Mutations in a nanobody designed against a Bacillaceae prohead protease

The target was a prohead protease from Bacillaceae, possibly a single domain of it: MNINSLILSTLGDVGVPVSFLNYTGSDQTYITFFEYDQGALLEADDEEVSTVYYIQVDVYSPGNYLNLVNQVKQKMKQAGFKKNAETEMYENDTKLFHKVLRFYFISETEE

The starting binder was this nanobody, numbered sequentially along its chain: QVQLQESGGGLVQAGGSLRLSCTTSGFTSSIVILSWFRQAPGEEREFVGAINVRSGRTYYADSVKGRFTISRDNAKNTFYLQMNSLKTEDTAVYYCAAISFYGDSGPFNFPTFYWGQGTQVTVSS

Predicted complex (target, then binder):
Amino acid sequence: MNINSLILSTLGDVGVPVSFLNYTGSDQTYITFFEYDQGALLEADDEEVSTVYYIQVDVYSPGNYLNLVNQVKQKMKQAGFKKNAETEMYENDTKLFHKVLRFYFISETEE
Amino acid sequence: QVQLQESGGGLVQAGGSLRLSCTTSGFTSSIVILSWFRQAPGEEREFVGAINVRSGRTYYADSVKGRFTISRDNAKNTFYLQMNSLKTEDTAVYYCAAISFYGDSGPFNFPTFYWGQGTQVTVSS
């Protein structure tokens, strides 16, 4: 499973840049993401049966981004991600609102 | 105090190899992602590659895939970027960067991106 490719395709049409780890362009509204943990949901003897991916999606904007945040939540839900946490902060250095969304995704890794 | 120190940069002829090191210290939480970026003069900083520290999963920019490899020496808190088949377009200042969670505030920690100071890599034709 290439979880980063799944996230990129899931968020590919939200209308702002989506970047792995860090955004280096000039747009003021953008999204970054990364996997912050990985664990086994179920394991039998010497083989992992399921993998849980923990994903953080960060949405940045200088203004109102409620519609964008809701779109991200819906796109991720439609792709099979489950939201497990969210919070919001203001980045004083860059003057951007920052929404932190955490999801998990369960994938079968059985062979 | 969190520190990231790159080393191993220098002058190398095209087609040659170079190994960069990133030594990490002062992190109070585990590093989640260790990554390499590069920046040529007058250009924006560009993603090179990353490793998820817990899973070992690696990611590379298409421009370096198959030529560059990220690895780790857990005993020394050191990460490496092995660069093979170097091209003149690989000339840049290379930065290591880490994502780690800062403090324990509220329902979950916030990720913080920490940068090294950079090491120059120059590839001559």
């Amino acid at each position: 499973m290439n979880i980063n490719s799944l996230i990129l395709s899931t968020l590919g049409d939200v209308g702002v840049p989506v970047s792995f780890l860090n955004y280096t362009g000039s747009d003021q509204t953008y999204i970054t993401f990364f996997e912050y943990d990985q664990g086994a949901l179920l394991e039998a003897d010497d083989e992992e049966v399921s993998t849980v991916y923990y994903i953080q999606v960060d949405v940045y904007s200088p203004g109102n981004y409620l519609n964008l945040v809701n779109q991200v939540k819906q796109k991720m839900k439609q792709a099979g991600f489950k939201k497990n946490a969210e919070t919001e902060m203001y980045e004083n250095d860059t003057k951007l609102f920052h929404k932190v969304l955490r999801f998990y995704f369960i994938s079968e890794t059985e062979e | 105090q969190v520190q990231l120190q790159e080393s191993g940069g220098g002058l190398v002829q095209a087609g040659g190899s170079l190994r960069l090191s990133c030594t990490t210290s002062g992190f109070t939480s585990s590093i989640v992602i260790l990554s390499w970026f590069r920046q040529a003069p007058g250009e924006e900083r560009e993603f090179v590659g990353a490793i998820n520290v817990r899973s070992g999963r690696t990611y590379y920019a298409d421009s370096v895939k198959g030529r560059f490899t990220i690895s780790r020496d857990n005993a020394k808190n050191t990460f490496y970027l092995q660069m093979n088949s170097l091209k003149t377009e690989d000339t840049a200042v290379y930065y290591c960067a880490a994502i780690s969670f800062y403090g324990d505030s509220g329902p979950f920690n916030f990720p913080t991106f920490y940068w090294g100071q950079g090491t120059q890599v120059t590839v001559s034709s």

All structures and outcomes here are computed predictions, with no experimental measurement behind them.

The first design carried p.Arg54Gln in the binder's CDR2, where the arginine had rested against target Asp37 and formed a salt bridge with it. With this mutation, the binder was predicted to bind less tightly than the starting sequence, which remained the baseline. Gln54 could not be placed reliably, but a neutral amide cannot form a salt bridge, so the lost charge pair was a likely cause.

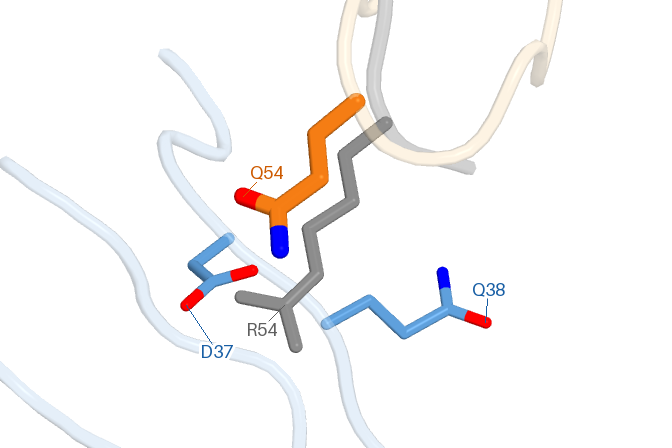
Binder mutation p.Arg54Gln is shown near target Asp37 and Gln38, with the old side chain in gray, the new one in orange and target residues in blue. These views use one predicted model apiece and draw its polar contacts as dashes; some don't hold up in repeat predictions, and the text doesn't count them.

The mutation p.Phe110Leu replaced a CDR3 ring that lay against target Thr87, Met89 and Val100. The variant was expected to bind about as well as the baseline and was not kept. Leu110 reached only Met89, while binder Phe101 lost touch with target Arg102 and binder Phe108 with target Val100. The contacts did not explain why these losses cost so little.

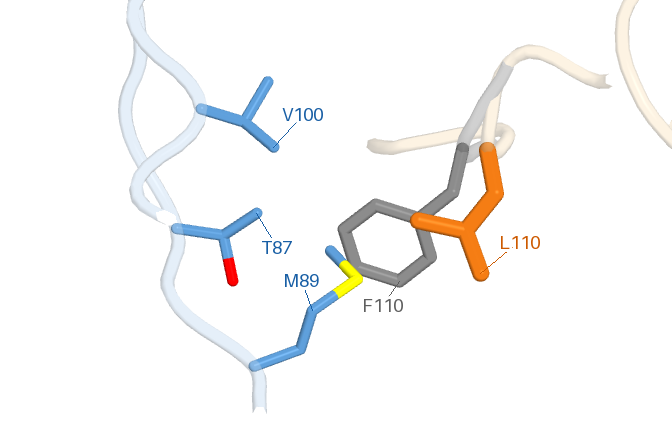
Binder mutation p.Phe110Leu is shown with target Thr87, Met89 and Val100.

The design p.Ser55Gly + p.Phe101Trp changed a CDR2 serine that touched target Gln38 and a CDR3 phenylalanine that touched target Tyr36 and Arg102. Introducing the pair increased predicted affinity, and it became the baseline. Trp101 lay against target Phe34, Tyr36 and Gln56. Gly55 only grazed Gln38, but neighboring binder Gly56 gained a backbone hydrogen bond to it, while binder Asn109 lost one to target Arg102. The larger ring may have covered the aromatic patch better, or glycine may have relaxed the loop; neither mutation was tested alone.

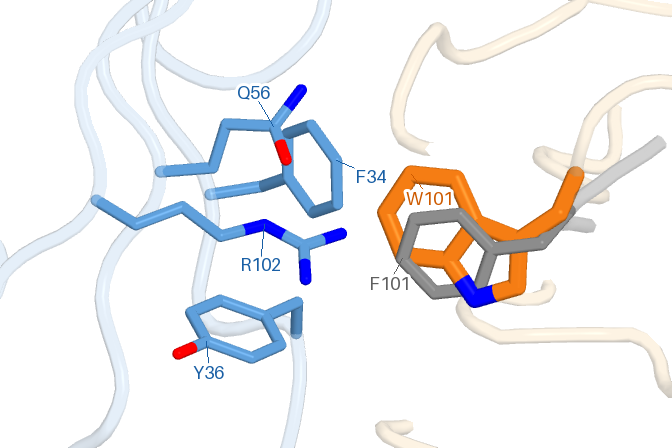
Binder mutation p.Phe101Trp is shown with target Phe34, Tyr36, Gln56 and Arg102.

On this baseline, p.Phe110Leu was tried again, with the phenylalanine now touching target Thr87, Glu88, Met89, His98 and Val100. Binding was expected to be weaker than the baseline's, so Phe110 stayed. Leucine again reached only Met89, and the CDR2 backbone lost its hydrogen bonds to target Gln38. The ring's broader footprint in this background may explain why a previously neutral mutation now carried a cost.

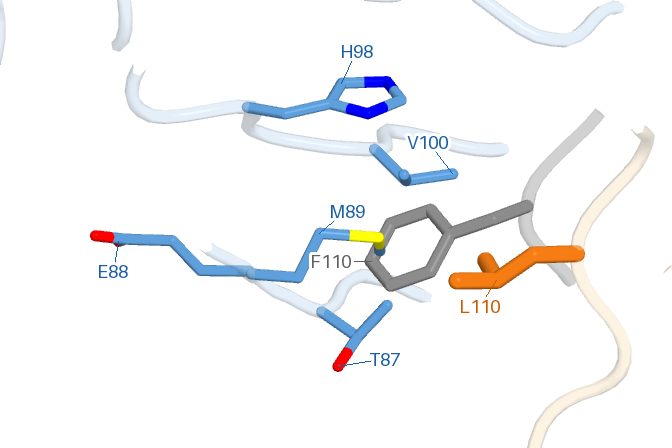
Binder mutation p.Phe110Leu is shown with target Thr87, Glu88, Met89, His98 and Val100.

Further along CDR3, p.Phe113Leu altered a residue that sat against Leu21 and Asn22 in a target loop. It made modelled binding weaker and was dropped. Leu113 kept Asn22 but lost Leu21, and backbone hydrogen bonds to target Gln38 and Gln56 disappeared elsewhere. Being hydrophobic was apparently not enough without the reach of the ring.

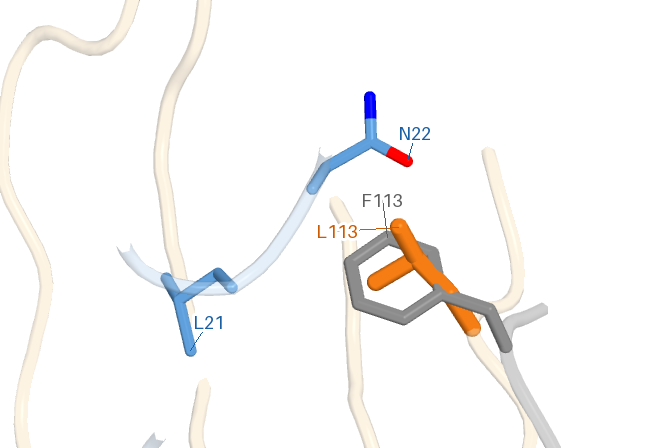
Binder mutation p.Phe113Leu is shown beside target Leu21 and Asn22.

The mutation p.Asn109Asp changed a CDR3 asparagine that made a backbone hydrogen bond to target Gln56 and both touched and hydrogen-bonded to target Arg102. With it, the binder was predicted to bind far less tightly, and the baseline stood. No dependable bound arrangement emerged. Although an acid near arginine looks attractive, aspartate loses the amide's hydrogen-bond donor and holds a charge close to the backbone, which may have unsettled the loop.

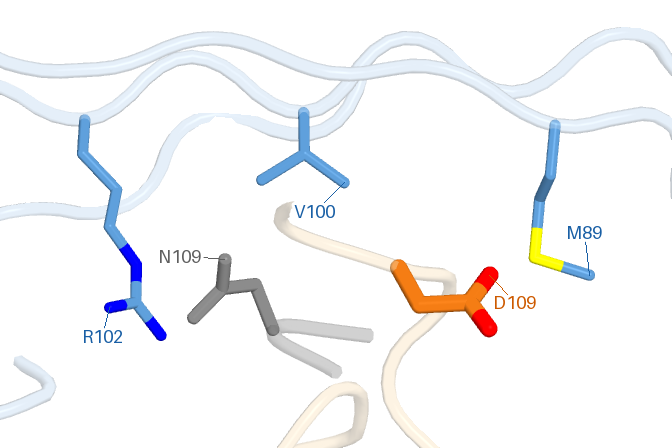
Binder mutation p.Asn109Asp is laid onto the earlier design's pose, with target Met89, Val100 and Arg102.

The design p.Asn52His + p.Arg54Tyr returned to CDR2. Asn52 had hydrogen-bonded to the backbone of target Glu35 and touched target Gln38, while Arg54 paired with target Asp37. The variant was expected to show far weaker binding than the baseline and was discarded. Neither new side chain could be located with confidence. Losing the salt bridge probably contributed, and the rings may have crowded the loop, but their effects could not be separated.

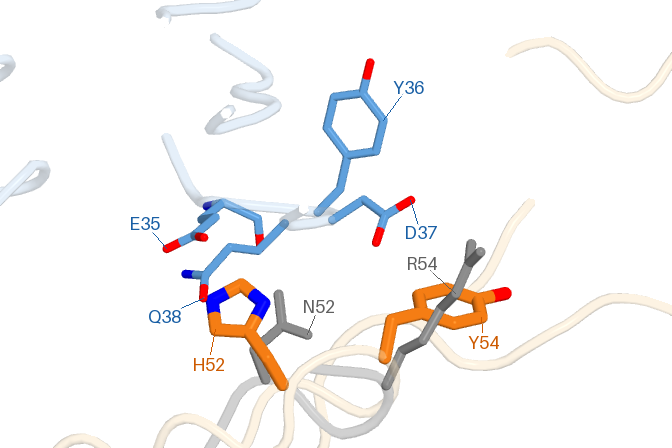
Binder mutations p.Asn52His + p.Arg54Tyr are shown with target Glu35, Tyr36, Asp37 and Gln38.

In CDR3, p.Pro111Ile replaced a proline that rested on target Phe34. Introducing it greatly decreased predicted affinity, so the proline was retained. The new contacts were uncertain. Proline restricts the backbone and often sits well against aromatic rings, so a bulkier, branched isoleucine may have disturbed both the loop's shape and its fit.

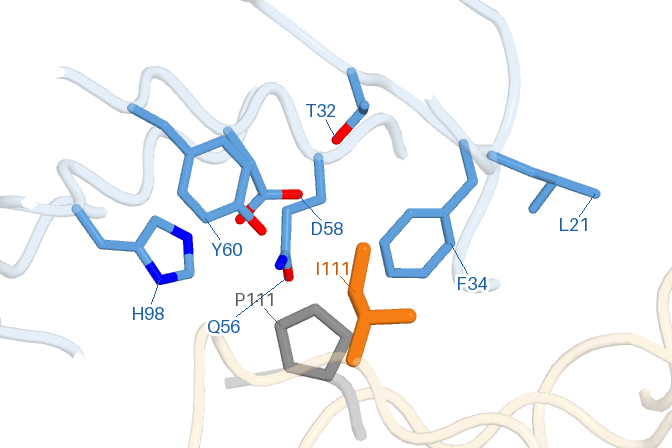
Binder mutation p.Pro111Ile is shown with target Leu21, Thr32, Phe34, Gln56, Asp58, Tyr60 and His98.

The design p.Asn52Ile + p.Pro107Gly replaced the asparagine that engaged target Glu35 and Gln38, along with a CDR3 proline touching target Met89. For this variant, binding was expected to be weaker than the baseline's, and it was set aside. Ile52 touched Glu35 without the hydrogen bond, Gly107 made no lasting contact, and the CDR2 backbone lost its hydrogen bonds to Gln38. Isoleucine may have been too bulky here, although the glycine's share was unknown.

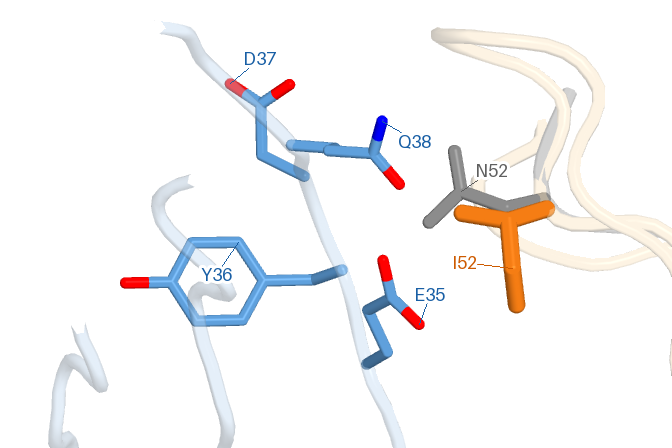
Binder mutation p.Asn52Ile is shown with target Glu35, Tyr36, Asp37 and Gln38.

Next came p.Phe108Ile in CDR3. The phenylalanine had touched target Ala85, Glu86, Thr87, Val100 and Arg102 in the starting complex, but had no consistent partner in the baseline. The mutation made predicted binding stronger and was carried forward. Ile108 only brushed Arg102, and the CDR2 backbone hydrogen bonds to target Gln38 were lost, so the contacts did not explain the gain. Those bonds were evidently not essential.

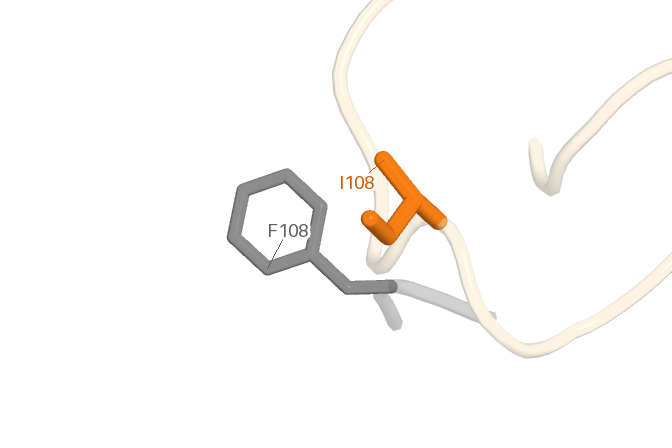
Binder mutation p.Phe108Ile is shown with no target residue close enough to draw.

The design p.Tyr59Asp + p.Tyr102Ala + p.Phe110Val replaced three aromatic residues. Tyr59 in CDR2 had touched target Asn4 and Phe20 and hydrogen-bonded to target Glu35. In CDR3, Tyr102 had skimmed target Met89, and Phe110 had covered the patch around it. With these mutations, the binder was predicted to bind less tightly, and none was kept. Asp59 hydrogen-bonded to target Asn2 and Asn4, Ala102 had no stable contact, and Val110 touched only Met89. The new polar bonds probably did not repay the lost aromatic surface.

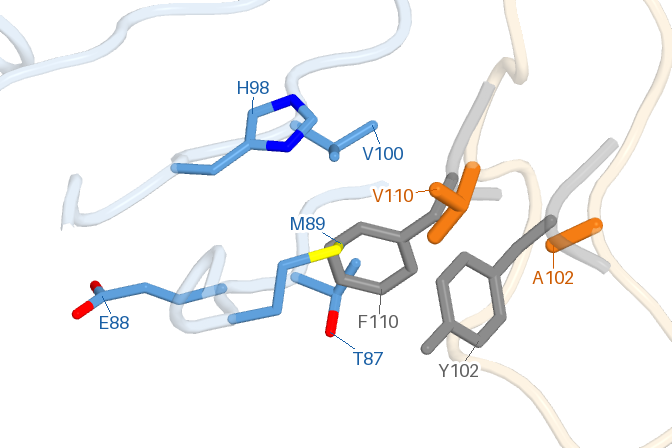
Binder mutations p.Tyr102Ala + p.Phe110Val are shown with target Thr87, Glu88, Met89, His98 and Val100.

The mutation p.Phe113Asn put a small polar residue in place of the ring lying on target Leu21 and Asn22. The variant was expected to bind more weakly than the baseline and was not adopted. Asn113 scarcely reached either residue, and binder Asn109 lost its hydrogen bonds to target Gln56 and Arg102. Together with the leucine result, this suggested that a large ring both covered the target loop and steadied CDR3.

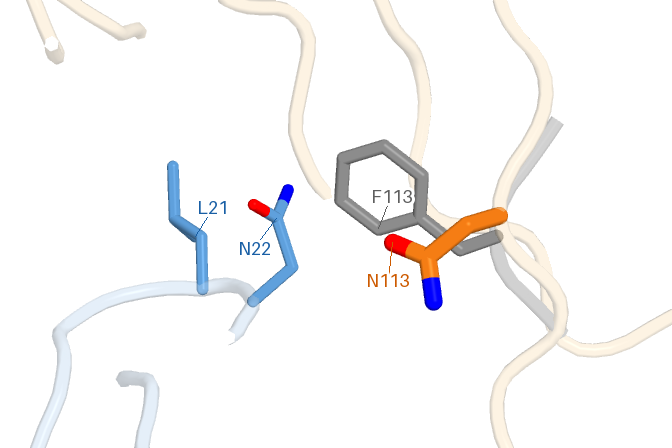
Binder mutation p.Phe113Asn is shown beside target Leu21 and Asn22.

The mutation p.Asn52Val changed only the CDR2 asparagine, which still hydrogen-bonded to the backbone of target Glu35. Introducing it increased computed affinity, and this design became the baseline. Val52 nestled against target Glu35 and Tyr36, while binder Tyr59 shifted from target Asn4 and Phe20 toward Asn2. Compact nonpolar contact seemed to outweigh the hydrogen bond. The larger histidine and isoleucine may have fitted less well, though each had come with another mutation.

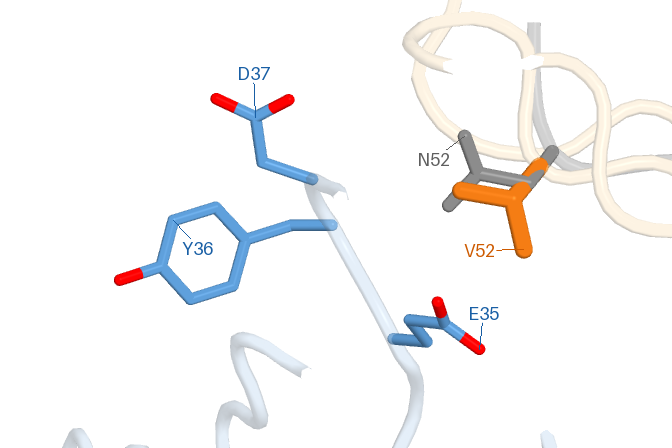
Binder mutation p.Asn52Val is shown with target Glu35, Tyr36 and Asp37.

The design p.Tyr59Leu + p.Asn109Asp + p.Phe110Leu spanned CDR2 and CDR3. Tyr59 had touched target Asn2 and Ile3 and hydrogen-bonded to Glu35, Asn109 had bonded to target Gln56 and Arg102, and Phe110 had rested on target Met89, His98 and Val100. Binding was expected to be far weaker, and the baseline was unchanged. None of the new residues had a trustworthy placement. Asp109 was a plausible cause, given its earlier result alone, but removing either ring could have added to the loss.

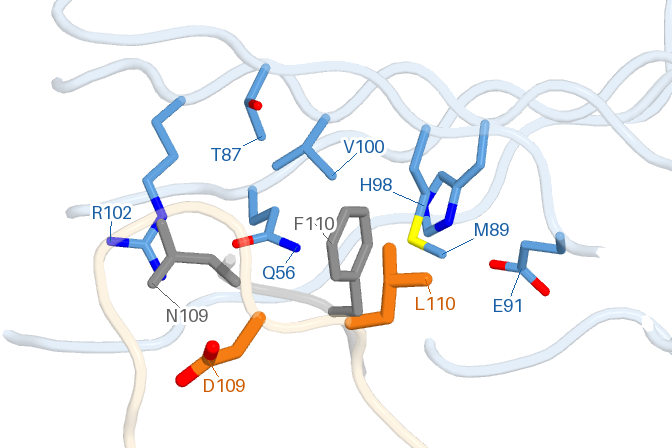
Binder mutations p.Asn109Asp + p.Phe110Leu are laid onto the earlier design's pose, with target Gln56, Thr87, Met89, Glu91, His98, Val100 and Arg102.

The design p.Arg54His + p.Arg57Tyr + p.Phe110Tyr replaced two CDR2 arginines and added a hydroxyl to the ring on target Met89, His98 and Val100. Arg54 had paired with target Asp37, while Arg57 formed a salt bridge with target Glu35 and touched Gln38 and Tyr53. The combination made predicted binding far weaker and was discarded. His54 hydrogen-bonded to Asp37, Tyr57 kept only Gln38, and Tyr110 left Val100 while gaining a hydrogen bond to target Glu91. The new bonds probably could not replace the salt bridges, though the hydroxyl's own effect remained unresolved.

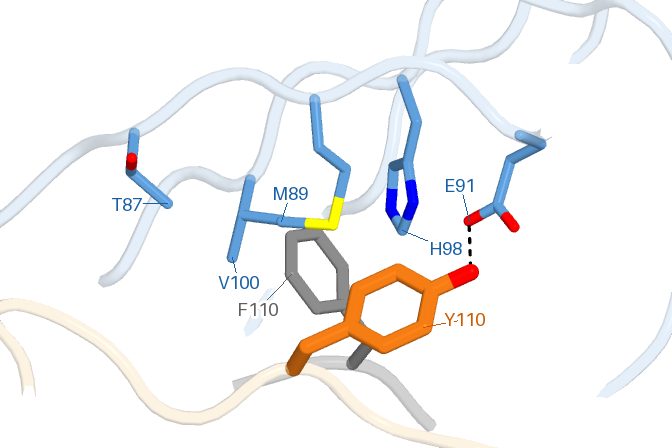
Binder mutation p.Phe110Tyr is shown with target Thr87, Met89, Glu91, His98 and Val100.

The design p.Ile33Val + p.Pro107Gly + p.Asn109Glu involved CDR1 and CDR3. Ile33 had touched target Leu21 and Phe34, Pro107 by now had no regular partner, and Asn109 had bonded to target Gln56 and Arg102. With these mutations, the binder was predicted to bind more tightly, and all three entered the baseline. Val33 kept the same partners, Gly107 gained a backbone hydrogen bond to Arg102, and Glu109 retained only the backbone bond to Gln56. Glycine may have let the loop turn toward Arg102, and glutamate may have carried its charge farther out than aspartate could, but no single mutation could be credited.

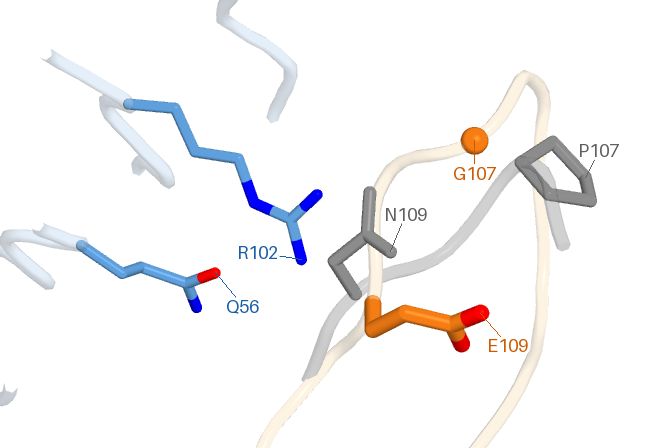
Binder mutations p.Pro107Gly + p.Asn109Glu are shown with target Gln56 and Arg102.

The mutation p.Ile108Val shortened a CDR3 side chain that now lay against target Ala85, Thr87 and Val100. Binding was expected to be on par with the baseline's, so isoleucine stayed. Val108 exchanged Ala85 for target Arg102, binder Ser105 gained a hydrogen bond to Thr87, and binder Ala50 lost target Phe20. These changes may have roughly cancelled.

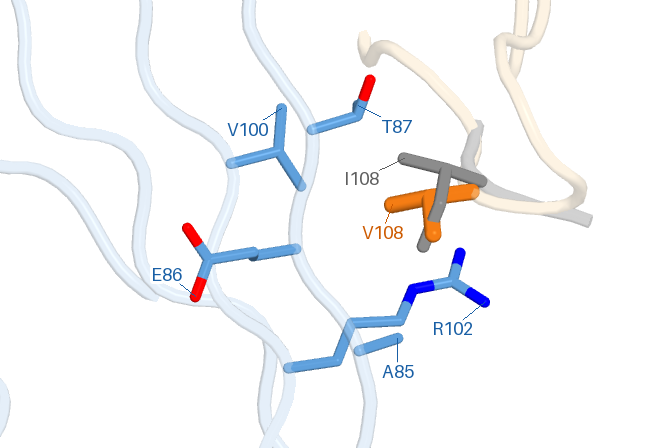
Binder mutation p.Ile108Val is shown with target Ala85, Glu86, Thr87, Val100 and Arg102.

The best design overall carried p.Ile33Val + p.Asn52Val + p.Ser55Gly + p.Phe101Trp + p.Pro107Gly + p.Phe108Ile + p.Asn109Glu. It was predicted to bind far more strongly than the starting nanobody, with a confidently modelled interface.

Its sequence was: QVQLQESGGGLVQAGGSLRLSCTTSGFTSSIVVLSWFRQAPGEEREFVGAIVVRGGRTYYADSVKGRFTISRDNAKNTFYLQMNSLKTEDTAVYYCAAISWYGDSGGIEFPTFYWGQGTQVTVSS

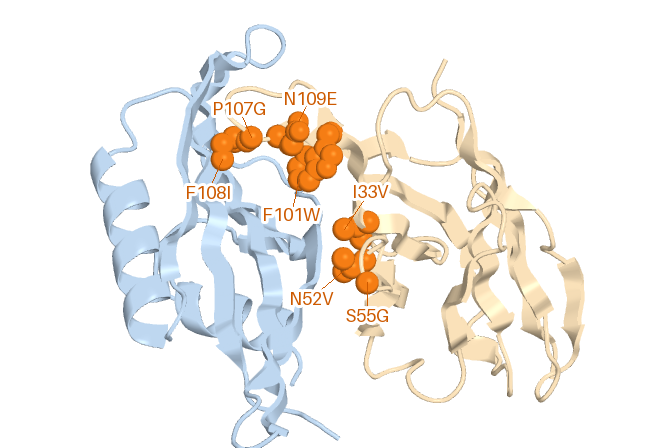
The whole final complex is shown with the target in pale blue, the binder in pale orange and the side chains that differ from the start as orange spheres.

Overall, the predictions favored a binder that covered the target's exposed hydrophobic residues with CDR3 rings: Trp101 on target Phe34 and Tyr36, Phe110 on target Thr87, Met89 and Val100, Pro111 on target Phe34, and Phe113 on target Leu21 and Asn22. In CDR2, they favored positive Arg54 and Arg57 opposite target Asp37 and Glu35, with Tyr59 also bonding to Glu35. Compact branched side chains suited binder positions 52 (valine) and 108 (isoleucine or valine). Binder Val33, Gly55, Trp101, Gly107 and Glu109 were supported only in combinations, and Arg57 and Tyr59 were never replaced alone. Binder Val32, Phe37, Phe47, Ala50 and Ile99 completed the nonpolar surface but were never varied.

The predictions disfavored removing the binder's CDR2 positive charges, shrinking the rings at 110 or 113, replacing Pro111 with isoleucine, and placing aspartate at 109. Designs that gave up salt bridges or broad aromatic contact for new side-chain hydrogen bonds were also expected to bind less well.